# Nanobody designs against a Campylobacter Rrf2-linked NADH-flavin reductase

Target: MAAHLVNLLEGTSTRLIVVGGAGTLFVDSKGTMLMDTPDFPAAYMGVVKATAESYFELKGSTNVLWTYVSPAGDYDANGARTGKYVLGGDDLILNSKNESYISYADLALAIIDELKNKKFIQKRFTAVCERA

Starting nanobody: EVQLVESGGGLVQPGGSLRLSCAASGGTSGSAIWGWFRQAPGKEREFVAAIDGATGRTAYADSVKGRFTISADNSKNTAYLQMNSLKPEDTAVYYCAKHIWLRPPDWGQGTLVTVSS

Predicted structure:
């Protein structure tokens, strides 16, 4: 999927926003990804690797204005719109209650803000908010 | 704690269809990695299907590809397994599981599917 979109958008000014998963977020300074931690259930590795494939396909591109968005580990469809999210880059981050949590509504706000702020062109970001 | 309740199991003839549901309560109503597993009498529990609720990406065991479809409705905190073209070898107790990152997986108590003439 992502490799096809990269070929299509190469050399254009179109922004490509891909919302992926949390599995490729780093959990330590040694480069351990969340999906590679020993407590992650092996049965789910196939689906998580499929999700992660888009990130690695985008990461190799210098000719597309991509941004990959990793939701927090707990991505809540019915969570409140707080309007107060905290941005991170490639590393897993936690809210004030030590939760990796974001509502759909606050992540959508973070994406809209990125379209204005252009902080993560050819980068990945993550976001957390407080559980309301 | 999160509680998962499966439903939709029953007796069906070969070639028939069933739709299983798995409703979660007691946790966030958010997206997660959902899985369906099954255990036939005298066999180990085996993977059937998974969906990444954040992206919609899916994976299936080879034995069910093309016949079973996993889906999720994140706002309802519910996953589904549509089972078509059922065969006697699909007879098993079907378990759903829900995994939110950084937490142990949660499991349902299972629903019995019997495929028999």
């Amino acid at each position: 999927m992502a490799a096809h979109l990269v070929n299509l958008l190469e050399g254009t000014s179109t922004r490509l926003i891909v919302v992926g998963g949390a599995g490729t977020l780093f959990v330590d300074s040694k480069g351990t990804m969340l999906m590679d931690t020993p407590d992650f259930p092996a049965a789910y590795m196939g689906v998580v690797k499929a999700t992660a494939e888009s990130y690695f396909e985008l990461k190799g591109s210098t000719n597309v204005l991509w941004t990959y968005v990793s939701p927090a580990g707990d991505y809540d469809a019915n969570g409140a719109r707080t309007g107060k999210y905290v941005l991170g880059g490639d590393d897993l981050i936690l809210n004030s209650k030590n939760e990796s949590y974001i509502s759909y509504a606050d992540l959508a706000l973070a994406i809209i803000d990125e379209l204005k702020n252009k902080k993560f062109i050819q980068k990945r970001f993550t976001a957390v908010c407080e559980r309301a | 704690e999160v509680q998962l309740v499966e439903s939709g199991g029953g007796l069906v003839q070969p070639g028939g269809s069933l739709r299983l549901s798995c409703a979660a309560s007691g946790g966030t109503s958010g997206s997660a990695i959902w899985g369906w597993f099954r255990q036939a009498p005298g066999k180990e529990r085996e993977f059937v299907a998974a969906i990444d609720g954040a992206t919609g990406r899916t994976a299936y065991a080879d034995s069910v590809k093309g016949r079973f479809t996993i889906s999720a409705d994140n706002s309802k905190n519910t996953a589904y397994l549509q089972m078509n073209s059922l065969k006697p070898e699909d007879t098993a107790v079907y378990y759903c599981a829900k995994h939110i990152w950084l937490r142990p997986p949660d499991w349902g108590q299972g629903t019995l599917v019997t495929v028999s003439s």

The site on the reductase combined a largely hydrophobic patch (L34, M35, F40, Y44, V47, V48), glycine-rich loop residues around G20, and a polar stretch including D74, D76 and N78. All structures and binding effects here were computed and would need testing at the bench.

Numbering runs sequentially along each chain, without an antibody scheme. Below, residues belong to the nanobody unless marked as the target's. Each design was built on, and compared with, the best so far, called the incumbent.

## 1. A50V/I100V

A50V/I100V was predicted to bind about as well as the starting incumbent. In CDR2, V50 kept alanine's contact with target Y44 but lost target V47. In CDR3, V100 still lay against target D74. These modest hydrophobic swaps seemed tolerated, but were not kept.

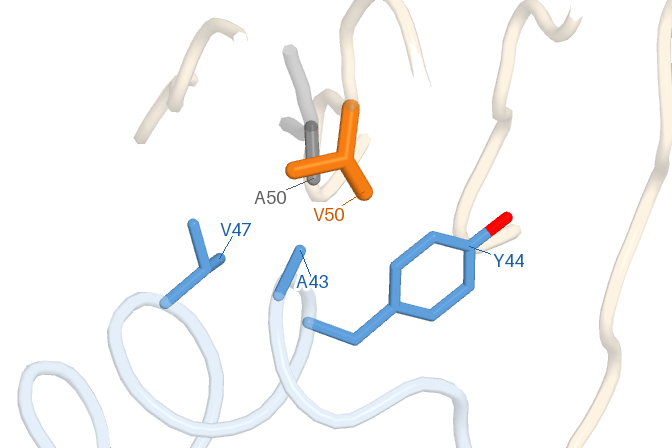
A50V beside target A43, Y44 and V47, with the old side chain gray, the new one orange and target residues blue. Only one of the repeated predictions is pictured each time, with dashes for its possible hydrogen bonds; the discussion ignores those that don't recur across predictions.

## 2. I51S/D52S/T55I

With I51S/D52S/T55I, predicted engagement faded sharply. D52 and T55 in CDR2 had both hydrogen-bonded to target T51. S52 only grazed it, and I55 kept the packing but had no hydroxyl to bond with. Losing both bonds may have been costly, as may removing hydrophobic bulk at 51, which had hardly met the target.

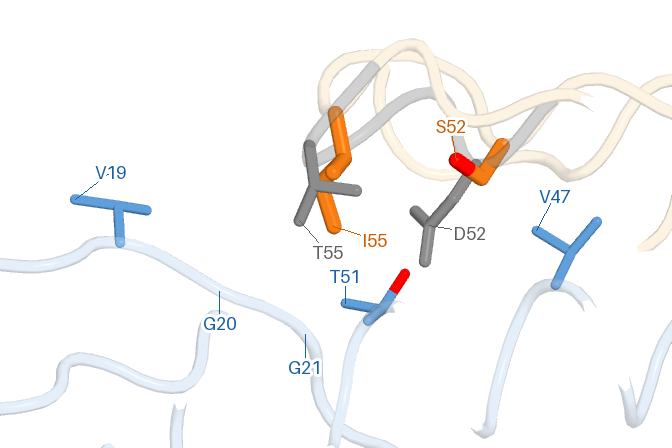
T55I and D52S near target G20, V47 and T51.

## 3. W34F/W101M

W34F/W101M was expected to leave the nanobody far less able to bind. W101 in CDR3 had spread across target A22, G23, L34, M35, F40, V48 and G73, whereas M101 reached only A22, L34 and F40. A slender chain probably could not fill the indole's space. W34F, which removed a faint contact with target Y44, may also have disturbed the nanobody's core.

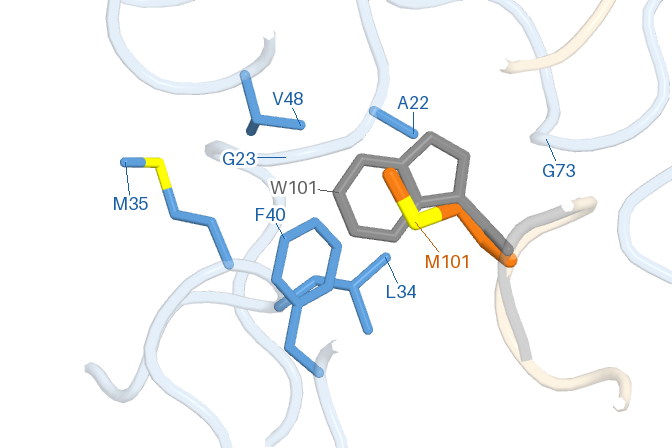
W101M among target A22, L34, M35, F40 and V48.

## 4. S29F/I33L/T55D

Under S29F/I33L/T55D, the modelled interaction was essentially undisturbed, and the incumbent stayed. In CDR1, F29 traded serine's hydrogen bonds to target D76 and N78 for a backbone bond with target A77, while L33 added target V48 to its neighbors. D55 still bonded to target T51 but left target G20. Gains and losses plausibly cancelled.

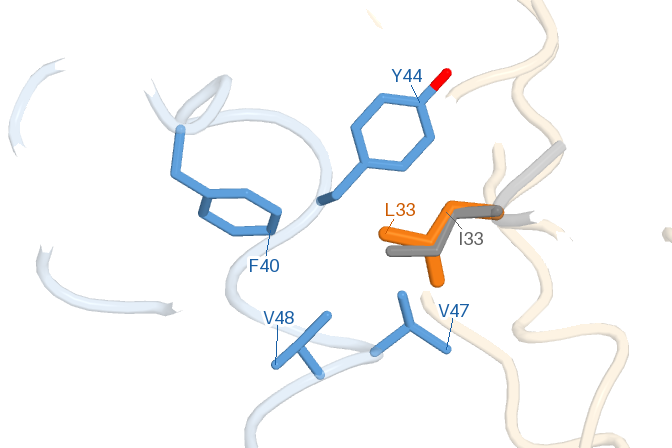
I33L beside target F40, Y44, V47 and V48.

## 5. S29H/I100M

The computed interface for S29H/I100M was worse than the incumbent's. H29 kept the hydrogen bond to target N78 but lost the one to target D76, and M100 met target D74 as isoleucine had. The missing bond may have mattered, though design 4 had lost it without a net penalty.

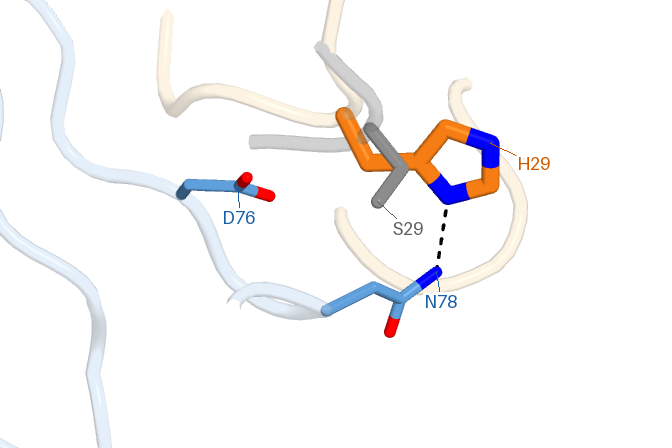
S29H near target D76 and N78.

## 6. G35T/T58H

G35T/T58H was predicted to be detrimental to binding. Threonine lost the faint contact of CDR1's G35 with target Y44, and position 58 in CDR2 still only brushed target V47. Elsewhere, T55 let go of target T51 and framework S75 lost its bond to target N78, suggesting an indirect shift in the fit.

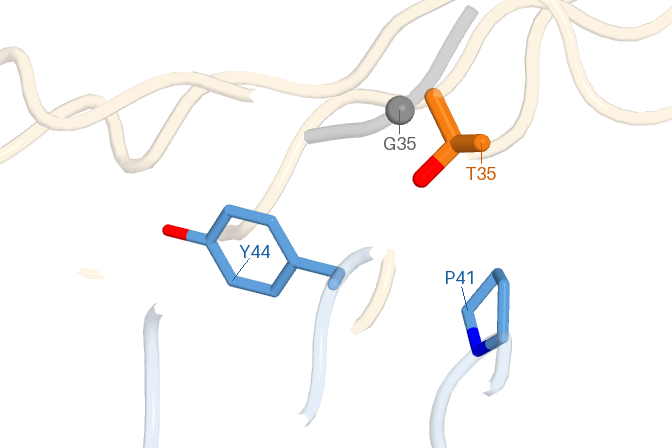
G35T near target P41 and Y44.

## 7. S31G/T55A/R57E

S31G/T55A/R57E was predicted to bind tighter and became the incumbent. In CDR2, E57 exchanged arginine's hydrogen bond to target S54 for packing against target A50 and T51. A55 stayed against target G20 and T51 without threonine's bond, and neighboring A54 gained target Y75. G31 in CDR1 lost serine's bonds to that tyrosine's backbone. Closer seating of CDR2 may have outweighed the lost bonds, but no mutation was isolated.

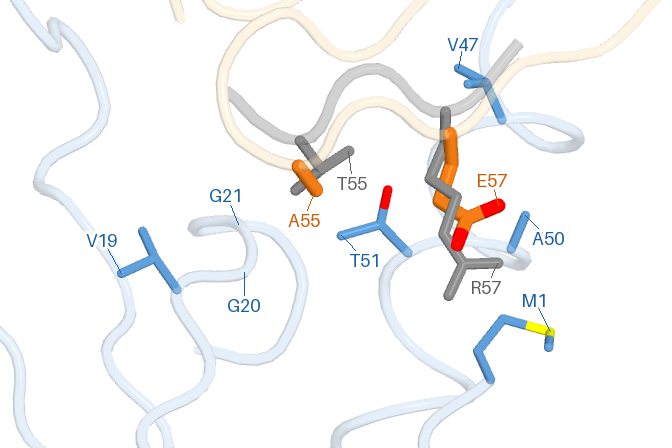
R57E and T55A near target G20, A50 and T51.

## 8. I33V/D52N

Modelled engagement fell steeply with I33V/D52N. V33 still touched target F40 and Y44, and N52 kept the hydrogen bond to target T51 but not the packing. Framework N74 lost its bond to target Y104, and W101 lost target A22. The local changes explained little of so large a drop, though losing the charge at 52 may have contributed.

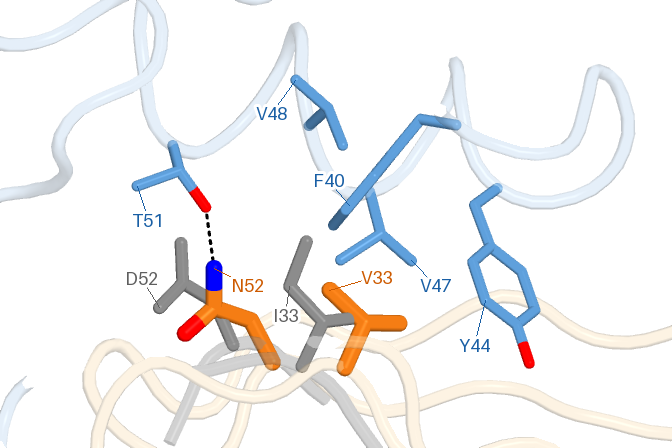
I33V and D52N near target F40, Y44 and T51.

## 9. D52E/I100G/W101F

D52E/I100G/W101F was expected to leave the nanobody less able to bind. F101 retained most of tryptophan's contacts but missed target M35, G100 gave up target D74, and E52 touched target T51 without bonding. I33 and H99 both lost target F40. Smaller CDR3 side chains probably covered the hydrophobic patch less well.

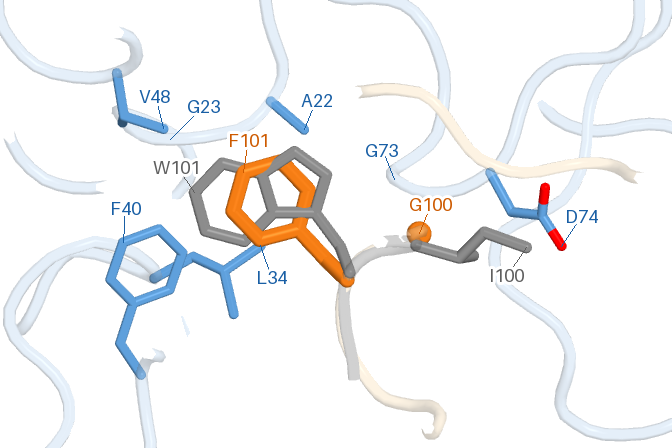
W101F and I100G near target L34, F40, G73 and D74.

## 10. S29D/G35Q/D52Q

S29D/G35Q/D52Q severely undermined the predicted interaction, and no reliable bound arrangement emerged. S29 had bonded to target D76, which might repel an aspartate. Glutamine also added bulk at 35, near target Y44, and removed the charge at 52, beside target T51. These explanations remained conjecture.

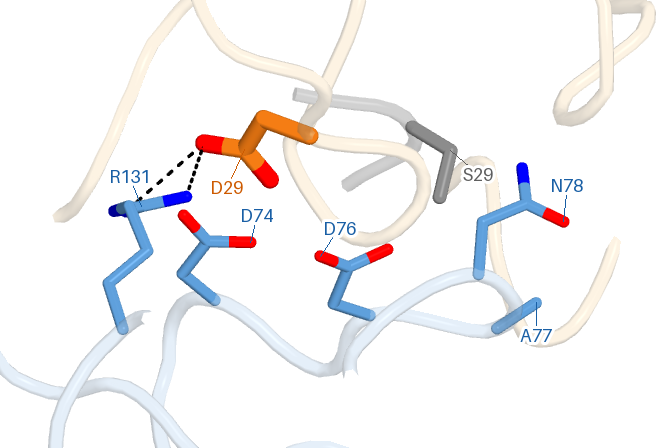
S29D near target D74, D76 and N78.

## 11. A50L/W101L

The computed interface for A50L/W101L was far worse than the incumbent's, and the nanobody could not be placed with confidence. A50 had sat against target Y44 and V47, where leucine may have been too large. At 101, leucine was probably too small to replace the broad indole.

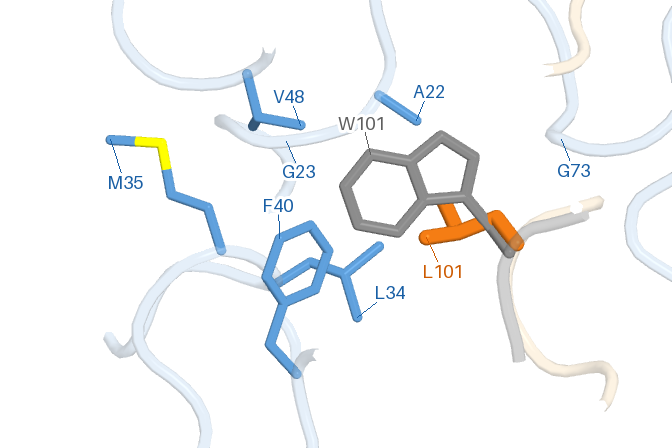
W101L among target A22, L34, M35, F40 and V48.

## 12. D52E/H99Y

D52E/H99Y was predicted to benefit binding and became the incumbent. Y99 in CDR3 met target F40, P41 and Y44, as histidine had, but its larger ring may have suited these cyclic side chains better. E52 rested on target T51 without aspartate's hydrogen bond. D52E had also appeared in the weaker design 9, so its own effect remained unclear.

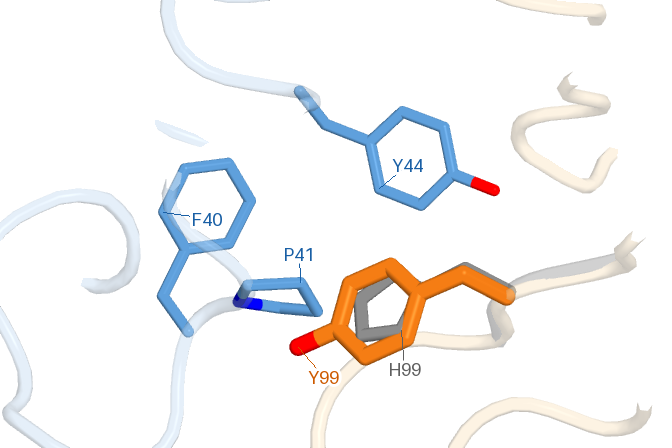
H99Y against target F40, P41 and Y44.

## 13. T58I/Y99D

T58I/Y99D was predicted to bind much more weakly. D99 kept target P41 and Y44 but lost target F40, while position 58 remained marginal to target V47. Replacing an aromatic ring with a charge against this hydrophobic surface was the likelier cause.

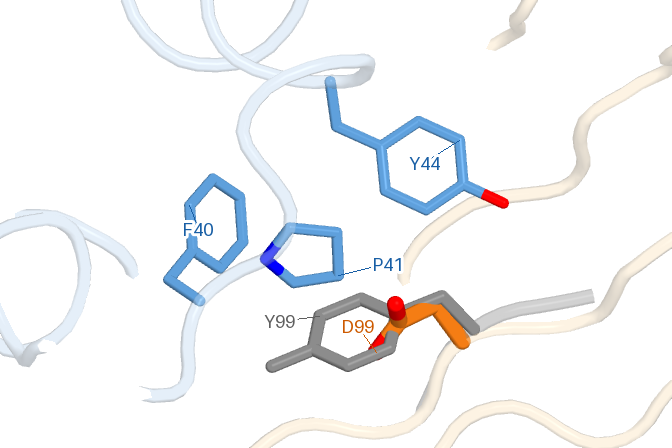
Y99D beside target F40, P41 and Y44.

## 14. G53W/R103S

G53W/R103S intensified predicted engagement and became the incumbent. In CDR2, G53 had only skimmed target Y104, whereas W53 lay against target Y75. In CDR3, S103 made no stable contact but removed a positive charge near target R131, which now hydrogen-bonded to T28. Added aromatic packing and relieved repulsion could each have helped.

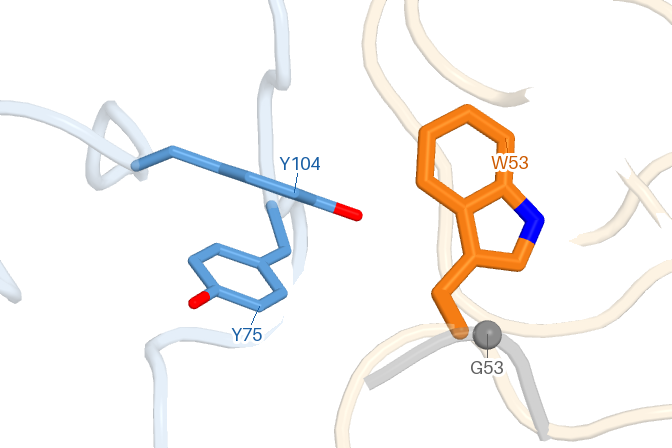
G53W near target Y75 and Y104.

## 15. W53G/Y99F

W53G/Y99F was expected to leave the nanobody less able to bind. Reverting to glycine removed the packing against target Y75, and A54 lost target P71. F99 kept all of tyrosine's partners. This pointed toward a useful role for W53, although the missing hydroxyl at 99 could also have mattered.

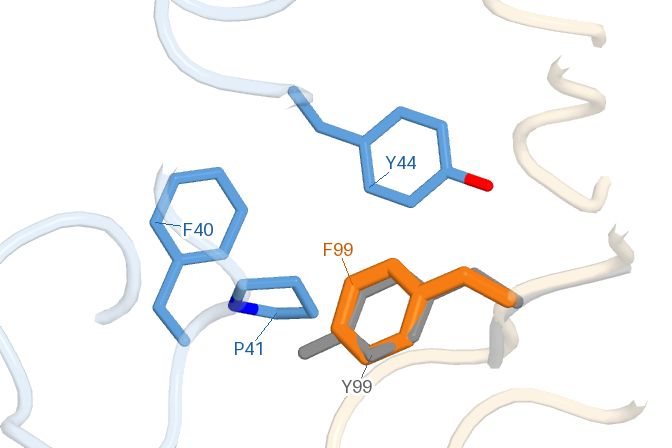
Y99F against target F40, P41 and Y44.

## 16. G35H/A55L

G35H/A55L badly undermined the modelled interaction. Both larger residues gained contacts: H35 bonded to the backbone of target A43 and pressed against target Y44, and L55 added target T51 to alanine's contact with target G20. However, T28, S29 and G31 lost bonds to target R131, D76 and D74, respectively. The added bulk may have displaced CDR1.

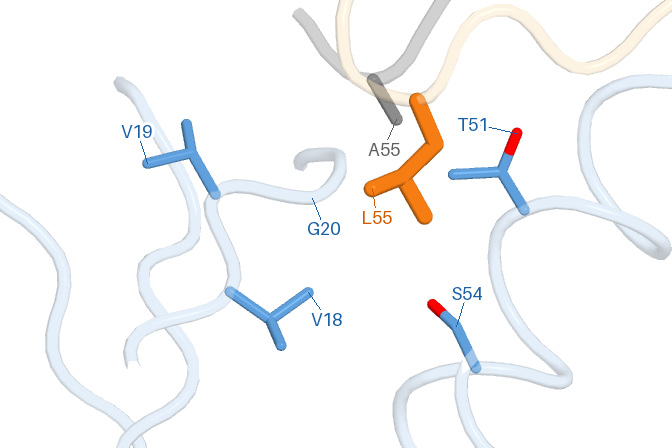
A55L near target V19, G20 and T51.

## 17. S29N/Y99I

The computed interface for S29N/Y99I was much poorer than the incumbent's. N29 only brushed target D76, where serine had hydrogen-bonded. I99 held target Y44 but lost target F40 and P41, suggesting that hydrophobicity could not substitute for a flat ring.

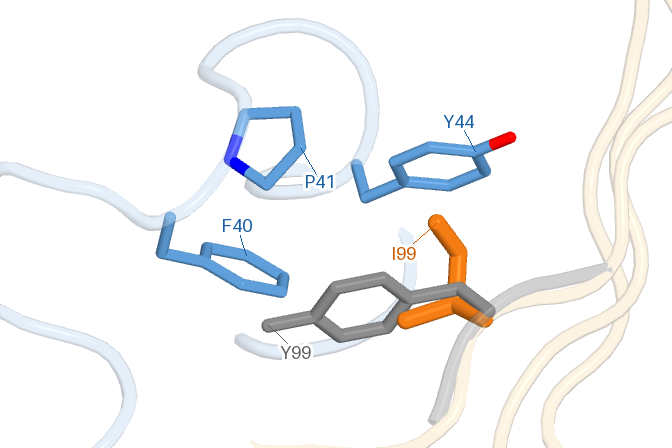
Y99I beside target F40, P41 and Y44.

## 18. S29G/G31N/A50L

S29G/G31N/A50L was predicted to be strongly detrimental. G29 lost the hydrogen bond to target D76, and N31 lost the backbone bonds that G31 had by then formed with target D74 and Y75. L50 kept alanine's partners, target Y44 and V47. Detachment of CDR1 was a plausible cause, though crowding at 50 could not be excluded.

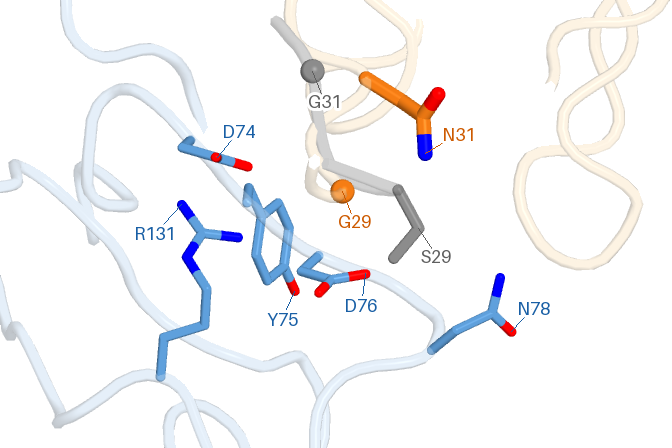
G31N and S29G near target D74, Y75 and D76.

## The best design

Design 14 was best overall, with far better predicted binding than the start. It carried S31G/D52E/G53W/T55A/R57E/H99Y/R103S.

Final nanobody: EVQLVESGGGLVQPGGSLRLSCAASGGTSGGAIWGWFRQAPGKEREFVAAIEWAAGETAYADSVKGRFTISADNSKNTAYLQMNSLKPEDTAVYYCAKYIWLSPPDWGQGTLVTVSS

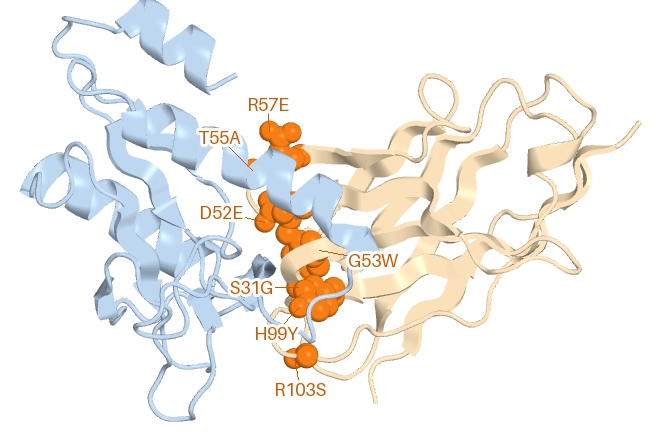
The whole final complex, with the target pale blue, the nanobody pale orange and side chains that differ from the start as orange spheres.

## What the target wanted

Mutations always came in groups, so individual preferences were inferences. The predictions favored aromatic coverage: W101 across the target's L34/M35/F40/V48 patch, Y99 against target F40, P41 and Y44, and W53 on target Y75. I33, A50 and framework F37 and F47 added hydrophobic contact around target Y44.

Along the polar stretch, they favored a small hydroxyl at 29 for target D76 and glycine at 31, whose backbone bonded to target D74 and Y75. Near target T51 and G20, they favored acidic residues at 52 and 57 with alanine at 55, and near target R131, an uncharged residue at 103.

The predictions disfavored designs with a smaller residue at 101, a non-aromatic one at 99, an uncharged one at 52, leucine at 50, or anything larger than glycine at 35. Added bulk that gained local contacts while CDR1 lost its hydrogen bonds was a poor trade.